The target is the bacterial cytotoxic translational repressor of a toxin-antitoxin stability system.

Target sequence: MVCPRTRRRDRGVSPKRGDRAAPPPIGDEFDLRFANTEAANGWDHLYRHAAGNLRRAFDKIRSAPRAADDPARHHRLKGKLGSTVWKGQTLERWQYEVTGGGHIWYLVDDANRTAWITYAGTGHPKATD

Starting minibinder: QEELTAEEESELQSLVDEYRAAREAGDTDRTPLRERFDRFIDEHLPGISEQDKNFFRHIIEEDPEEFARLMRQLMRDAKAQ

This is the structural model for those sequences.
């Protein structure tokens, strides 16, 4: 009997809310998932324009979502942005700056070992540079 | 998630519309808009870093629609706290 694929990948080709942003984690890595469609679209935009830098951001976030070794680029947001309620839990909001002014914002969900990407973008229109 | 009130939505959209109009008009003095932007951020996102405030300013100046989308998300998040 052929294993049905519906439960495993029934979301189609394009990423959707809740889909993994990248390959599954290994070891102690965090999983990266999109909190919303706009973040997934922004991630795809960054990939098309800064793929190498985005890969470095991905590797850093999943291995050390709270790293302190480059605080200008990688830090928890301050003030009102520093936390939010996500599905009934208060989670910290963090930033990783992708080169060229690109930003990844994510919530650190220790219970599920997941970084929920809530924003990805450069602040520039997606028209030609 | 709590939705924005009509007042919150109107305030956000009005600010975005002014920045959009200024962008379309070109070299308009933006000092009054920046003062209004600063008050808006301080009211809705108190205590954020100057770096983050500068990033929000960059977004609303370059892509007002992106700012509106992001700000609605963040304002809804703030109400849930």
């Amino acid at each position: 009997m052929v294993c049905p694929r519906t439960r495993r990948r029934d979301r189609g080709v394009s990423p959707k809310r809740g889909d993994r942003a990248a390959p599954p984690p290994i070891g102690d890595e965090f999983d990266l998932r999109f909190a919303n469609t706009e973040a997934a679209n922004g991630w795809d935009h960054l990939y098309r324009h800064a793929a190498g830098n985005l890969r470095r951001a991905f590797d850093k976030i999943r291995s050390a979502p709270r790293a302190a070794d480059d605080p200008a680029r990688h830090h928890r947001l301050k003030g009102k942005l520093g936390s939010t309620v996500w599905k009934g839990q208060t989670l910290e909001r963090w930033q990783y700056e992708v080169t060229g002014g690109g930003h990844i914002w994510y919530l650190v969900d220790d219970a599920n070992r997941t970084a929920w990407i809530t924003y990805a973008g450069t602040g520039h229109p997606k028209a030609t540079d | 998630q709590e939705e924005l009130t009509a007042e919150e939505e109107s305030e956000l959209q009005s600010l975005v519309d002014e920045y959009r109009a200024a962008r379309e008009a070109g070299d308009t003095d933006r000092t009054p808009l920046r003062e209004r932007f600063d008050r808006f951020i301080d009211e809705h996102l108190p205590g954020i870093s100057e770096q983050d405030k500068n990033f929000f300013r960059h977004i609303i100046e370059e892509d007002p629609e992106e700012f509106a989308r992001l700000m609605r998300q963040l304002m809804r998040d703030a109400k849930a706290q």

Every structure and effect described here comes from computational prediction, and none is measured.

For the L45→I/E62→K variant of the binder, predicted affinity falls sharply relative to the starting design. Loop residue L45 rests against the target's K80 and L81, while isoleucine keeps only L81, perhaps because branching close to the backbone changes its fit. Position 62 just grazes the target's G123, H124 and P125 with either charge. The starting design remains the running best.

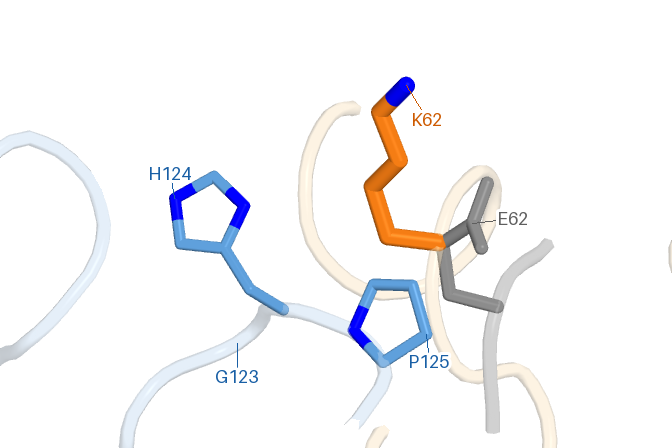
Binder mutation E62→K near target G123, H124 and P125, with the old side chain gray, the new one orange and target residues blue. In every panel, a dashed line is a polar contact in that particular model; a bond that most other predictions lack is treated as absent in the text.

I48→F/E66→G in the binder, compared with the running best, produces much looser predicted binding. The candidate cannot be placed reliably on the target, so its contacts are unknown. A phenyl ring may be too bulky where loop residue I48 meets target L81. E66 makes little contact, but glycine there could destabilize the binder's helix 4.

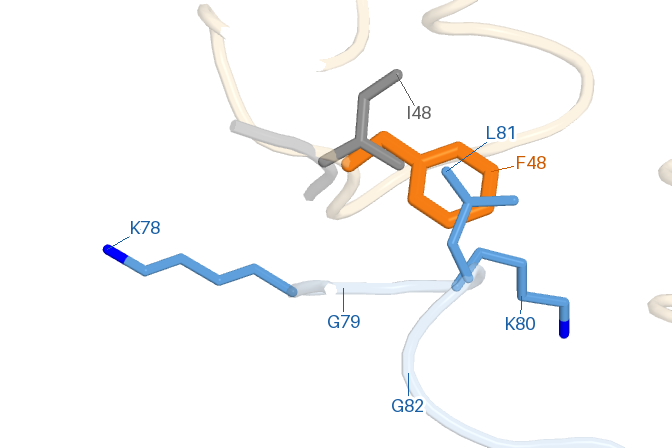
I48→F, overlaid on the earlier design's pose, beside target residues K78 to G82.

H44→Y/Q73→N is probably a neutral change for binding. Position 44, in the binder's helix 2, only brushes target K80 as either histidine or tyrosine. Position 73, in helix 4, trades glancing contact with target N36 and T118 for an equally faint one with E38. Such peripheral positions plausibly have little to gain or lose, and neither mutation is kept.

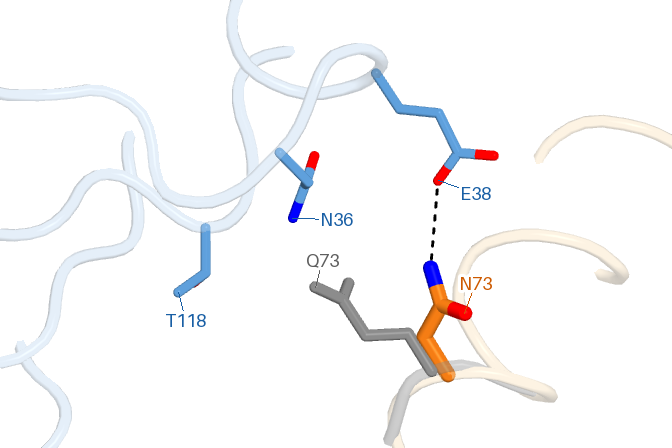
Q73→N with target N36, E38 and T118.

The binder with F55→H/H58→N is predicted to underperform the running best by a wide margin. In helix 3, F55 lies against target H103, W105, Y119 and T122. Histidine hydrogen-bonds to H103 but gives up the rest, and N58 loses the contact H58 had with target G123. Binder Q51 and D52 gain hydrogen bonds to the target's A72 backbone and H75, respectively, but these apparently cannot replace broad packing on an aromatic surface.

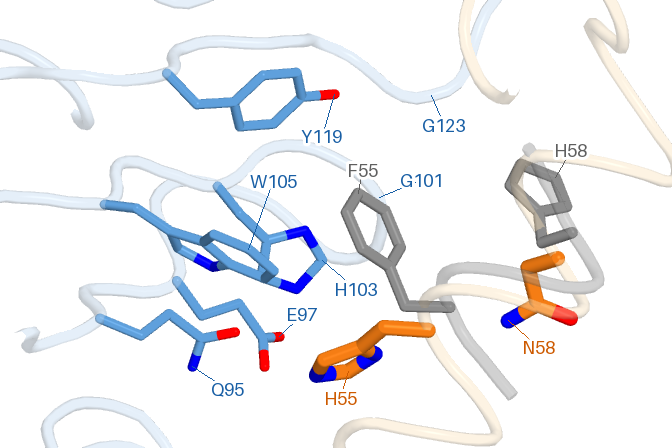
F55→H/H58→N with target residues including H103, W105, Y119 and G123.

The I59→L/E62→K variant is predicted to be a stronger binder than the running best. Both isoleucine and leucine at 59, in helix 3, sit against target G123, and K62 stays at the fringe near G123 and H124. Binder Q81 picks up target V85, while binder A78 leaves target K80. These small shifts do not explain the gain. The candidate becomes the running best, and its tolerance of K62 points to L45→I as the likelier cause of the first candidate's drop.

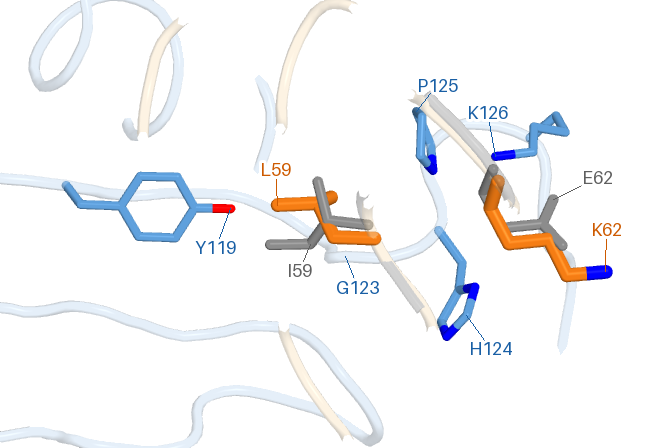
I59→L/E62→K with target Y119 and G123 to K126.

Looking at I48→S/D77→E, the predicted binding verdict is favorable. In helix 4, the longer glutamate keeps the salt bridge to target R93 and adds a hydrogen bond to T84. Serine at 48 largely lets go of target L81, and neighboring contacts rearrange: binder S49 meets target K78, and binder Q51 packs against target A72 and hydrogen-bonds to its backbone. Some contacts disappear, including the backbone bond from binder G47 to target G79. A smaller residue at 48 may let the loop settle differently, though either mutation could be responsible. Both carry forward.

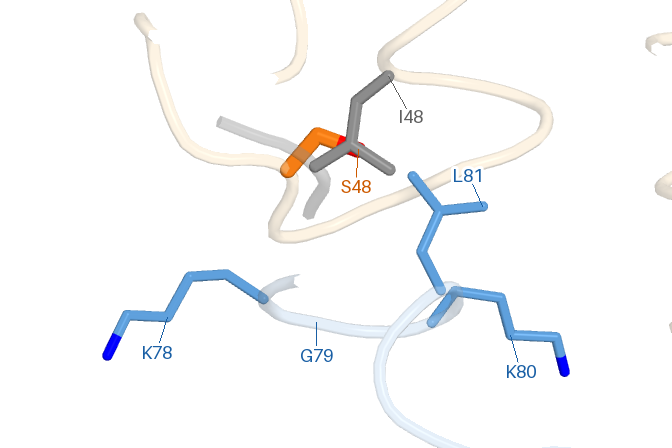
I48→S with target K78, G79, K80 and L81.

For the D63→S/L70→D variant, predicted affinity drops far below that of the running best. No dependable complex emerges. L70, in helix 4, normally covers target W105 and Y119, and burying a carboxylate against those rings would be costly. Shortening loop residue 63 may also weaken its contact with target H124 and P125.

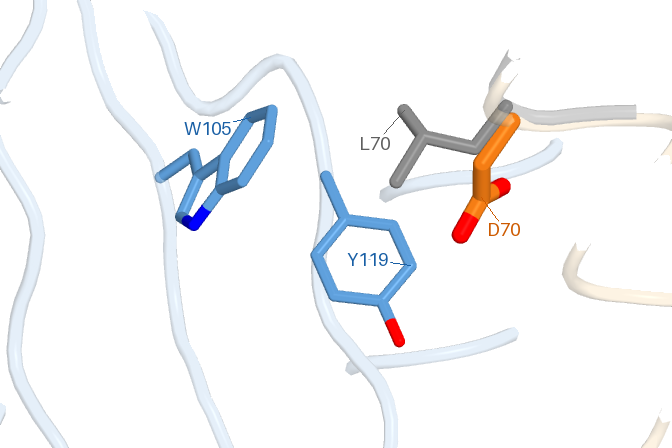
L70→D, overlaid on the earlier design's pose, with target W105 and Y119.

Compared with the running best, P46→S/F56→H produces looser predicted binding. Serine preserves the binder loop's backbone hydrogen bond to target K80 but lacks proline's packing against it. In helix 3, H56 still touches target W105 but no longer L81. Elsewhere, target K126 gains a salt bridge with binder E66, yet also comes close to the like charge of binder R69. Reduced nonpolar contact at the mutated positions is a plausible cause.

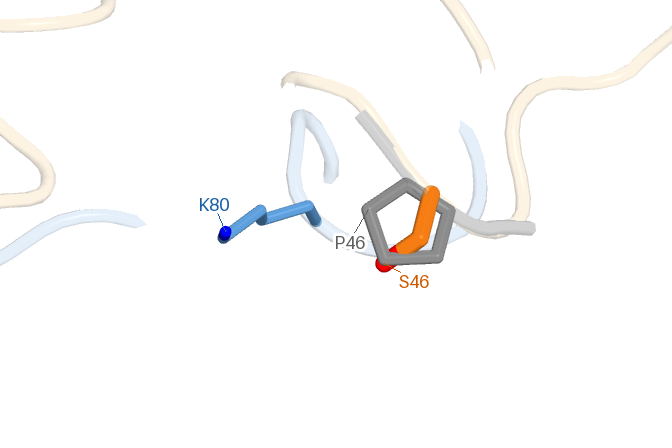
P46→S beside target K80.

F56→D/D63→E probably makes a much worse binder. The model finds no convincing way to dock it. Aspartate puts a charge where F56 lay against target L81 and W105, which seems a greater disturbance than lengthening the acidic side chain at 63, beside target H124 and P125.

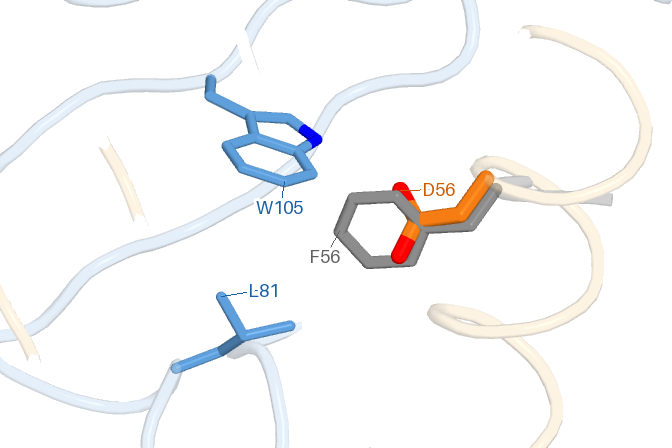
F56→D, overlaid on the earlier design's pose, with target L81 and W105.

The binder with F56→M/E77→D is expected to roughly match the running best. Methionine retains target W105 and loses L81, as histidine did, so that loss need not be costly when the side chain stays nonpolar. Aspartate keeps the salt bridge to target R93 without the hydrogen bond to T84. New contacts, including binder A78 with target K80 and binder Q81 with the target's S83 backbone, may compensate. The running best keeps F56 and E77.

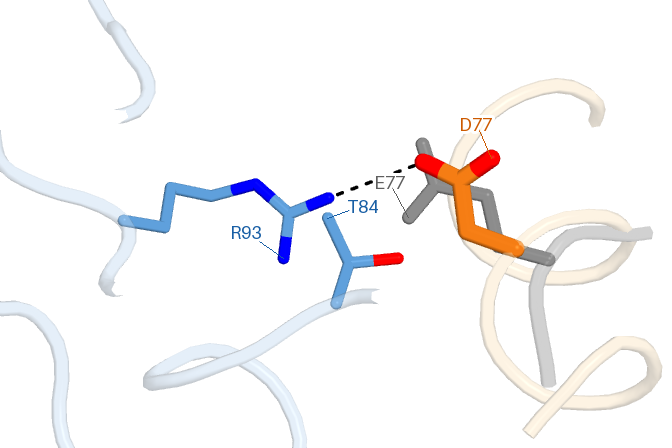
E77→D with target T84 and R93.

The D63→N/L70→F variant is predicted to bind more strongly than the running best. N63 still packs against target H124 and P125 and now hydrogen-bonds to the H124 backbone, using an amide that can donate where aspartate cannot. F70 contacts target W105 and Y119, as leucine did, but offers a broader, aromatic face. Binder E66 also gains a hydrogen bond to target Y119, while binder E77 loses its bond to T84. The two mutations cannot be credited separately, and both enter the running best.

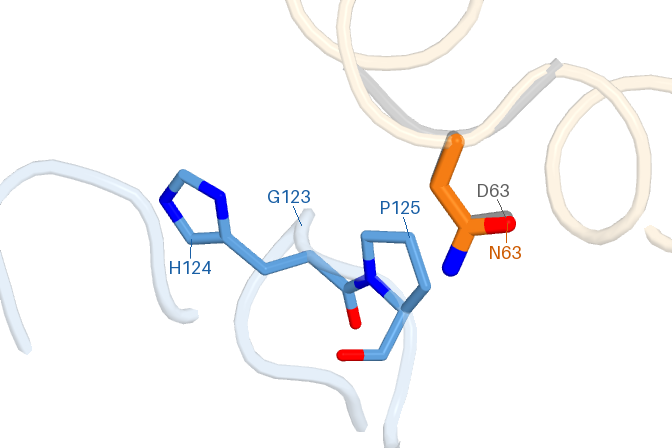
D63→N with target G123, H124 and P125.

For R23→E/L45→R, the predicted verdict on binding is strongly unfavorable. The binder's placement becomes uncertain. R23, in helix 1, has no consistent contact with the target, although reversing its charge could affect the binder itself. The more direct suspect is arginine at 45, which replaces a hydrophobic partner of target L81 and brings positive charge toward target K80 and R93.

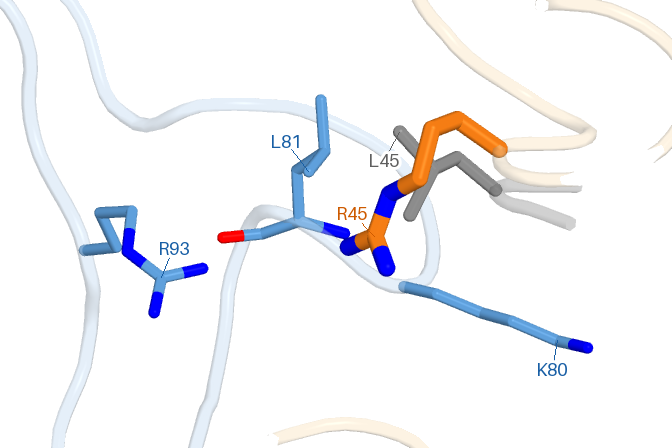
L45→R with target K80, L81 and R93.

With S49→F/F55→W, predicted affinity falls steeply relative to the running best. Binder F49 adds target H75 to the loop's existing contact with K78. W55 keeps target H103, W105 and Y119 and gains hydrogen bonds to H103 and the G101 backbone. The contacts look richer and do not account for the decline, though one or both larger rings may be hard to accommodate.

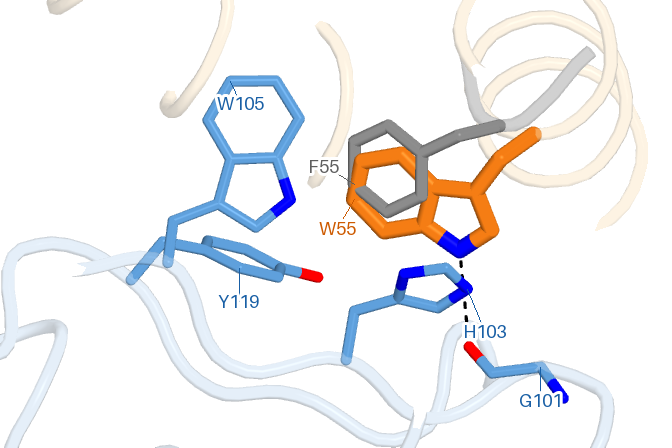
F55→W with target G101, H103, W105 and Y119.

N63→Q/F70→M in the binder gives weaker predicted binding than the running best. Glutamine still touches target H124 but loses both the backbone hydrogen bond and P125, suggesting that the amide's reach matters. Methionine stays on target W105 and Y119, without a ring to lay against them. Nearby, binder L59 leaves target G123 and binder E66 loses its hydrogen bond to Y119, so this whole end of the interface appears to loosen.

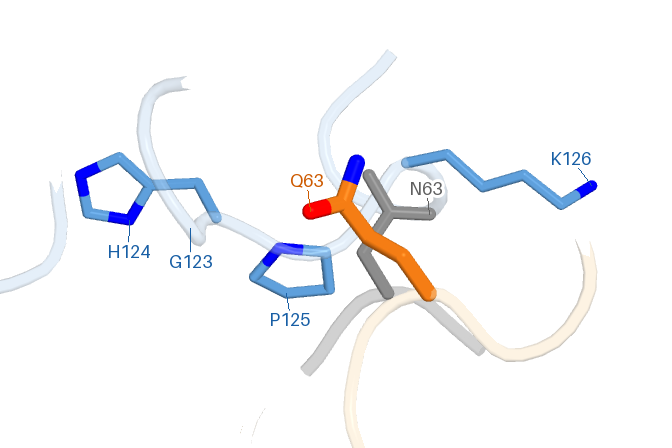
N63→Q with target G123, H124, P125 and K126.

P46→T/F70→N is likely to make a far worse binder. Like serine, threonine at 46 holds the backbone hydrogen bond to target K80 without the packing. The small, polar N70 hardly reaches target W105 and Y119. Binder D52, E77 and Q81 form additional hydrogen bonds, but uncovering those aromatic rings probably costs more than they return.

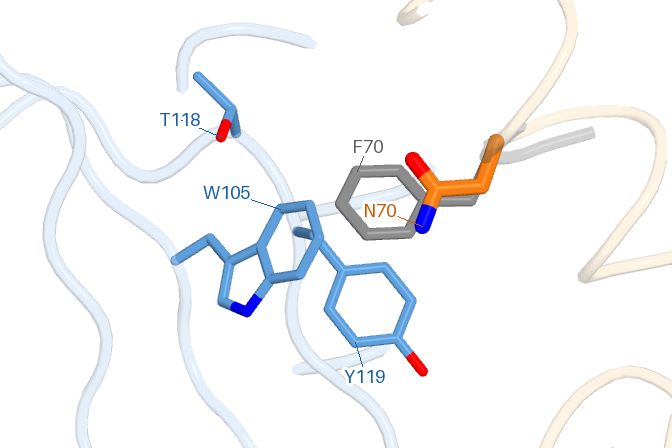
F70→N with target W105, T118 and Y119.

The binder with L45→G/E66→Y is predicted to fall well short of the running best. It yields no trustworthy bound arrangement. Glycine removes the side chain that meets target L81 and may make the binder's loop floppier. Tyrosine replaces a glutamate that packs against and hydrogen-bonds to target Y119, and could crowd that spot. Either might be enough.

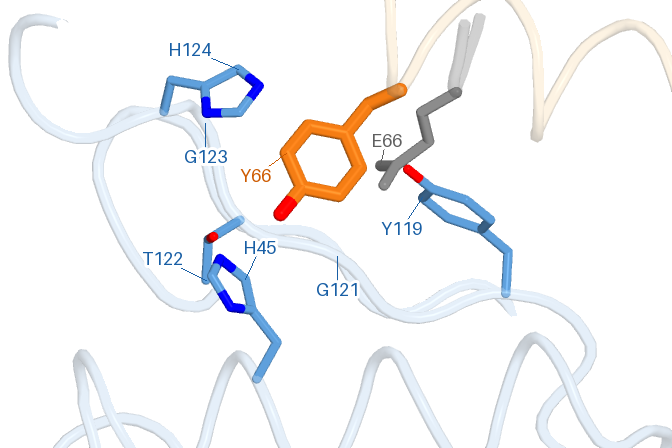
E66→Y with target residues including Y119 and G121 to H124.

The H58→T/L74→N variant is modelled as a weaker binder than the running best. H58 only skims target G101 and H124, and threonine makes no lasting contact. L74, in helix 4, spans target L81 and W105, whereas asparagine keeps L81 alone. Placing a polar amide on this hydrophobic patch and losing the tryptophan contact is the likelier explanation.

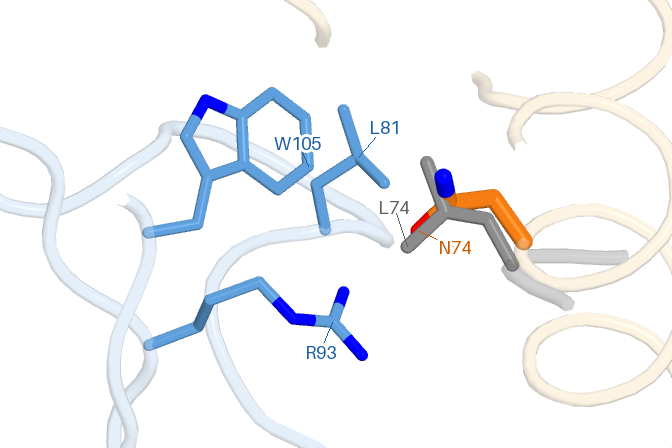
L74→N with target L81, R93 and W105.

Looking at P46→E/F70→M, the predicted effect on binding is unfavorable. Glutamate retains the backbone hydrogen bond to target K80, but loses proline's packing and forms no salt bridge with the lysine. M70 again contacts target W105 and Y119. Both candidates carrying M70 decline, which is consistent with a preference for phenylalanine, although each has a second mutation.

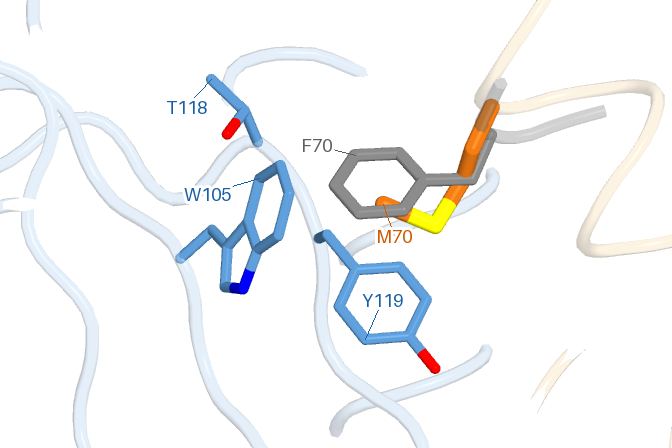
F70→M with target W105, T118 and Y119.

The best design overall carries I48→S/I59→L/E62→K/D63→N/L70→F/D77→E. It is predicted to bind far better than the starting design, with a confidently modelled interface.

Final sequence: QEELTAEEESELQSLVDEYRAAREAGDTDRTPLRERFDRFIDEHLPGSSEQDKNFFRHLIEKNPEEFARFMRQLMREAKAQ

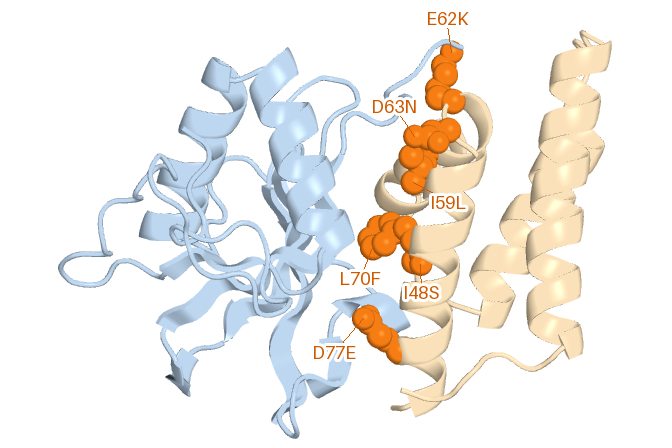
The final complex, with the target pale blue, the binder pale orange and side chains that differ from the start shown as orange spheres.

The predictions favor a binder that covers the target's L81, H103, W105 and Y119 with well-fitted hydrophobic side chains. That means phenylalanine at binder positions 55 and 70, leucine at 45 and 74, and phenylalanine or possibly methionine at 56. Proline at 46 supplies packing against target K80 that none of its replacements reproduces. Because mutations come in pairs, these individual preferences are inferences.

Around that core, the favored design places N63 at the target's H124 backbone, L59 on G123 and E66 at Y119. An acid at binder position 77 pairs with target R93, and either length appears workable. A small serine at 48 accompanies a loop arrangement with binder S49 on target K78 and binder Q51 and D52 at target A72 and H75. Binder positions 44 and 73 seem tolerant of the similar residues tried.

The predictions argue against polar or charged residues on the hydrophobic patch, glycine at binder position 45 or 66, and extra bulk at 48, 49 or 55. Added hydrogen bonds alone are a poor guide, since several candidates gain them and still lose predicted affinity.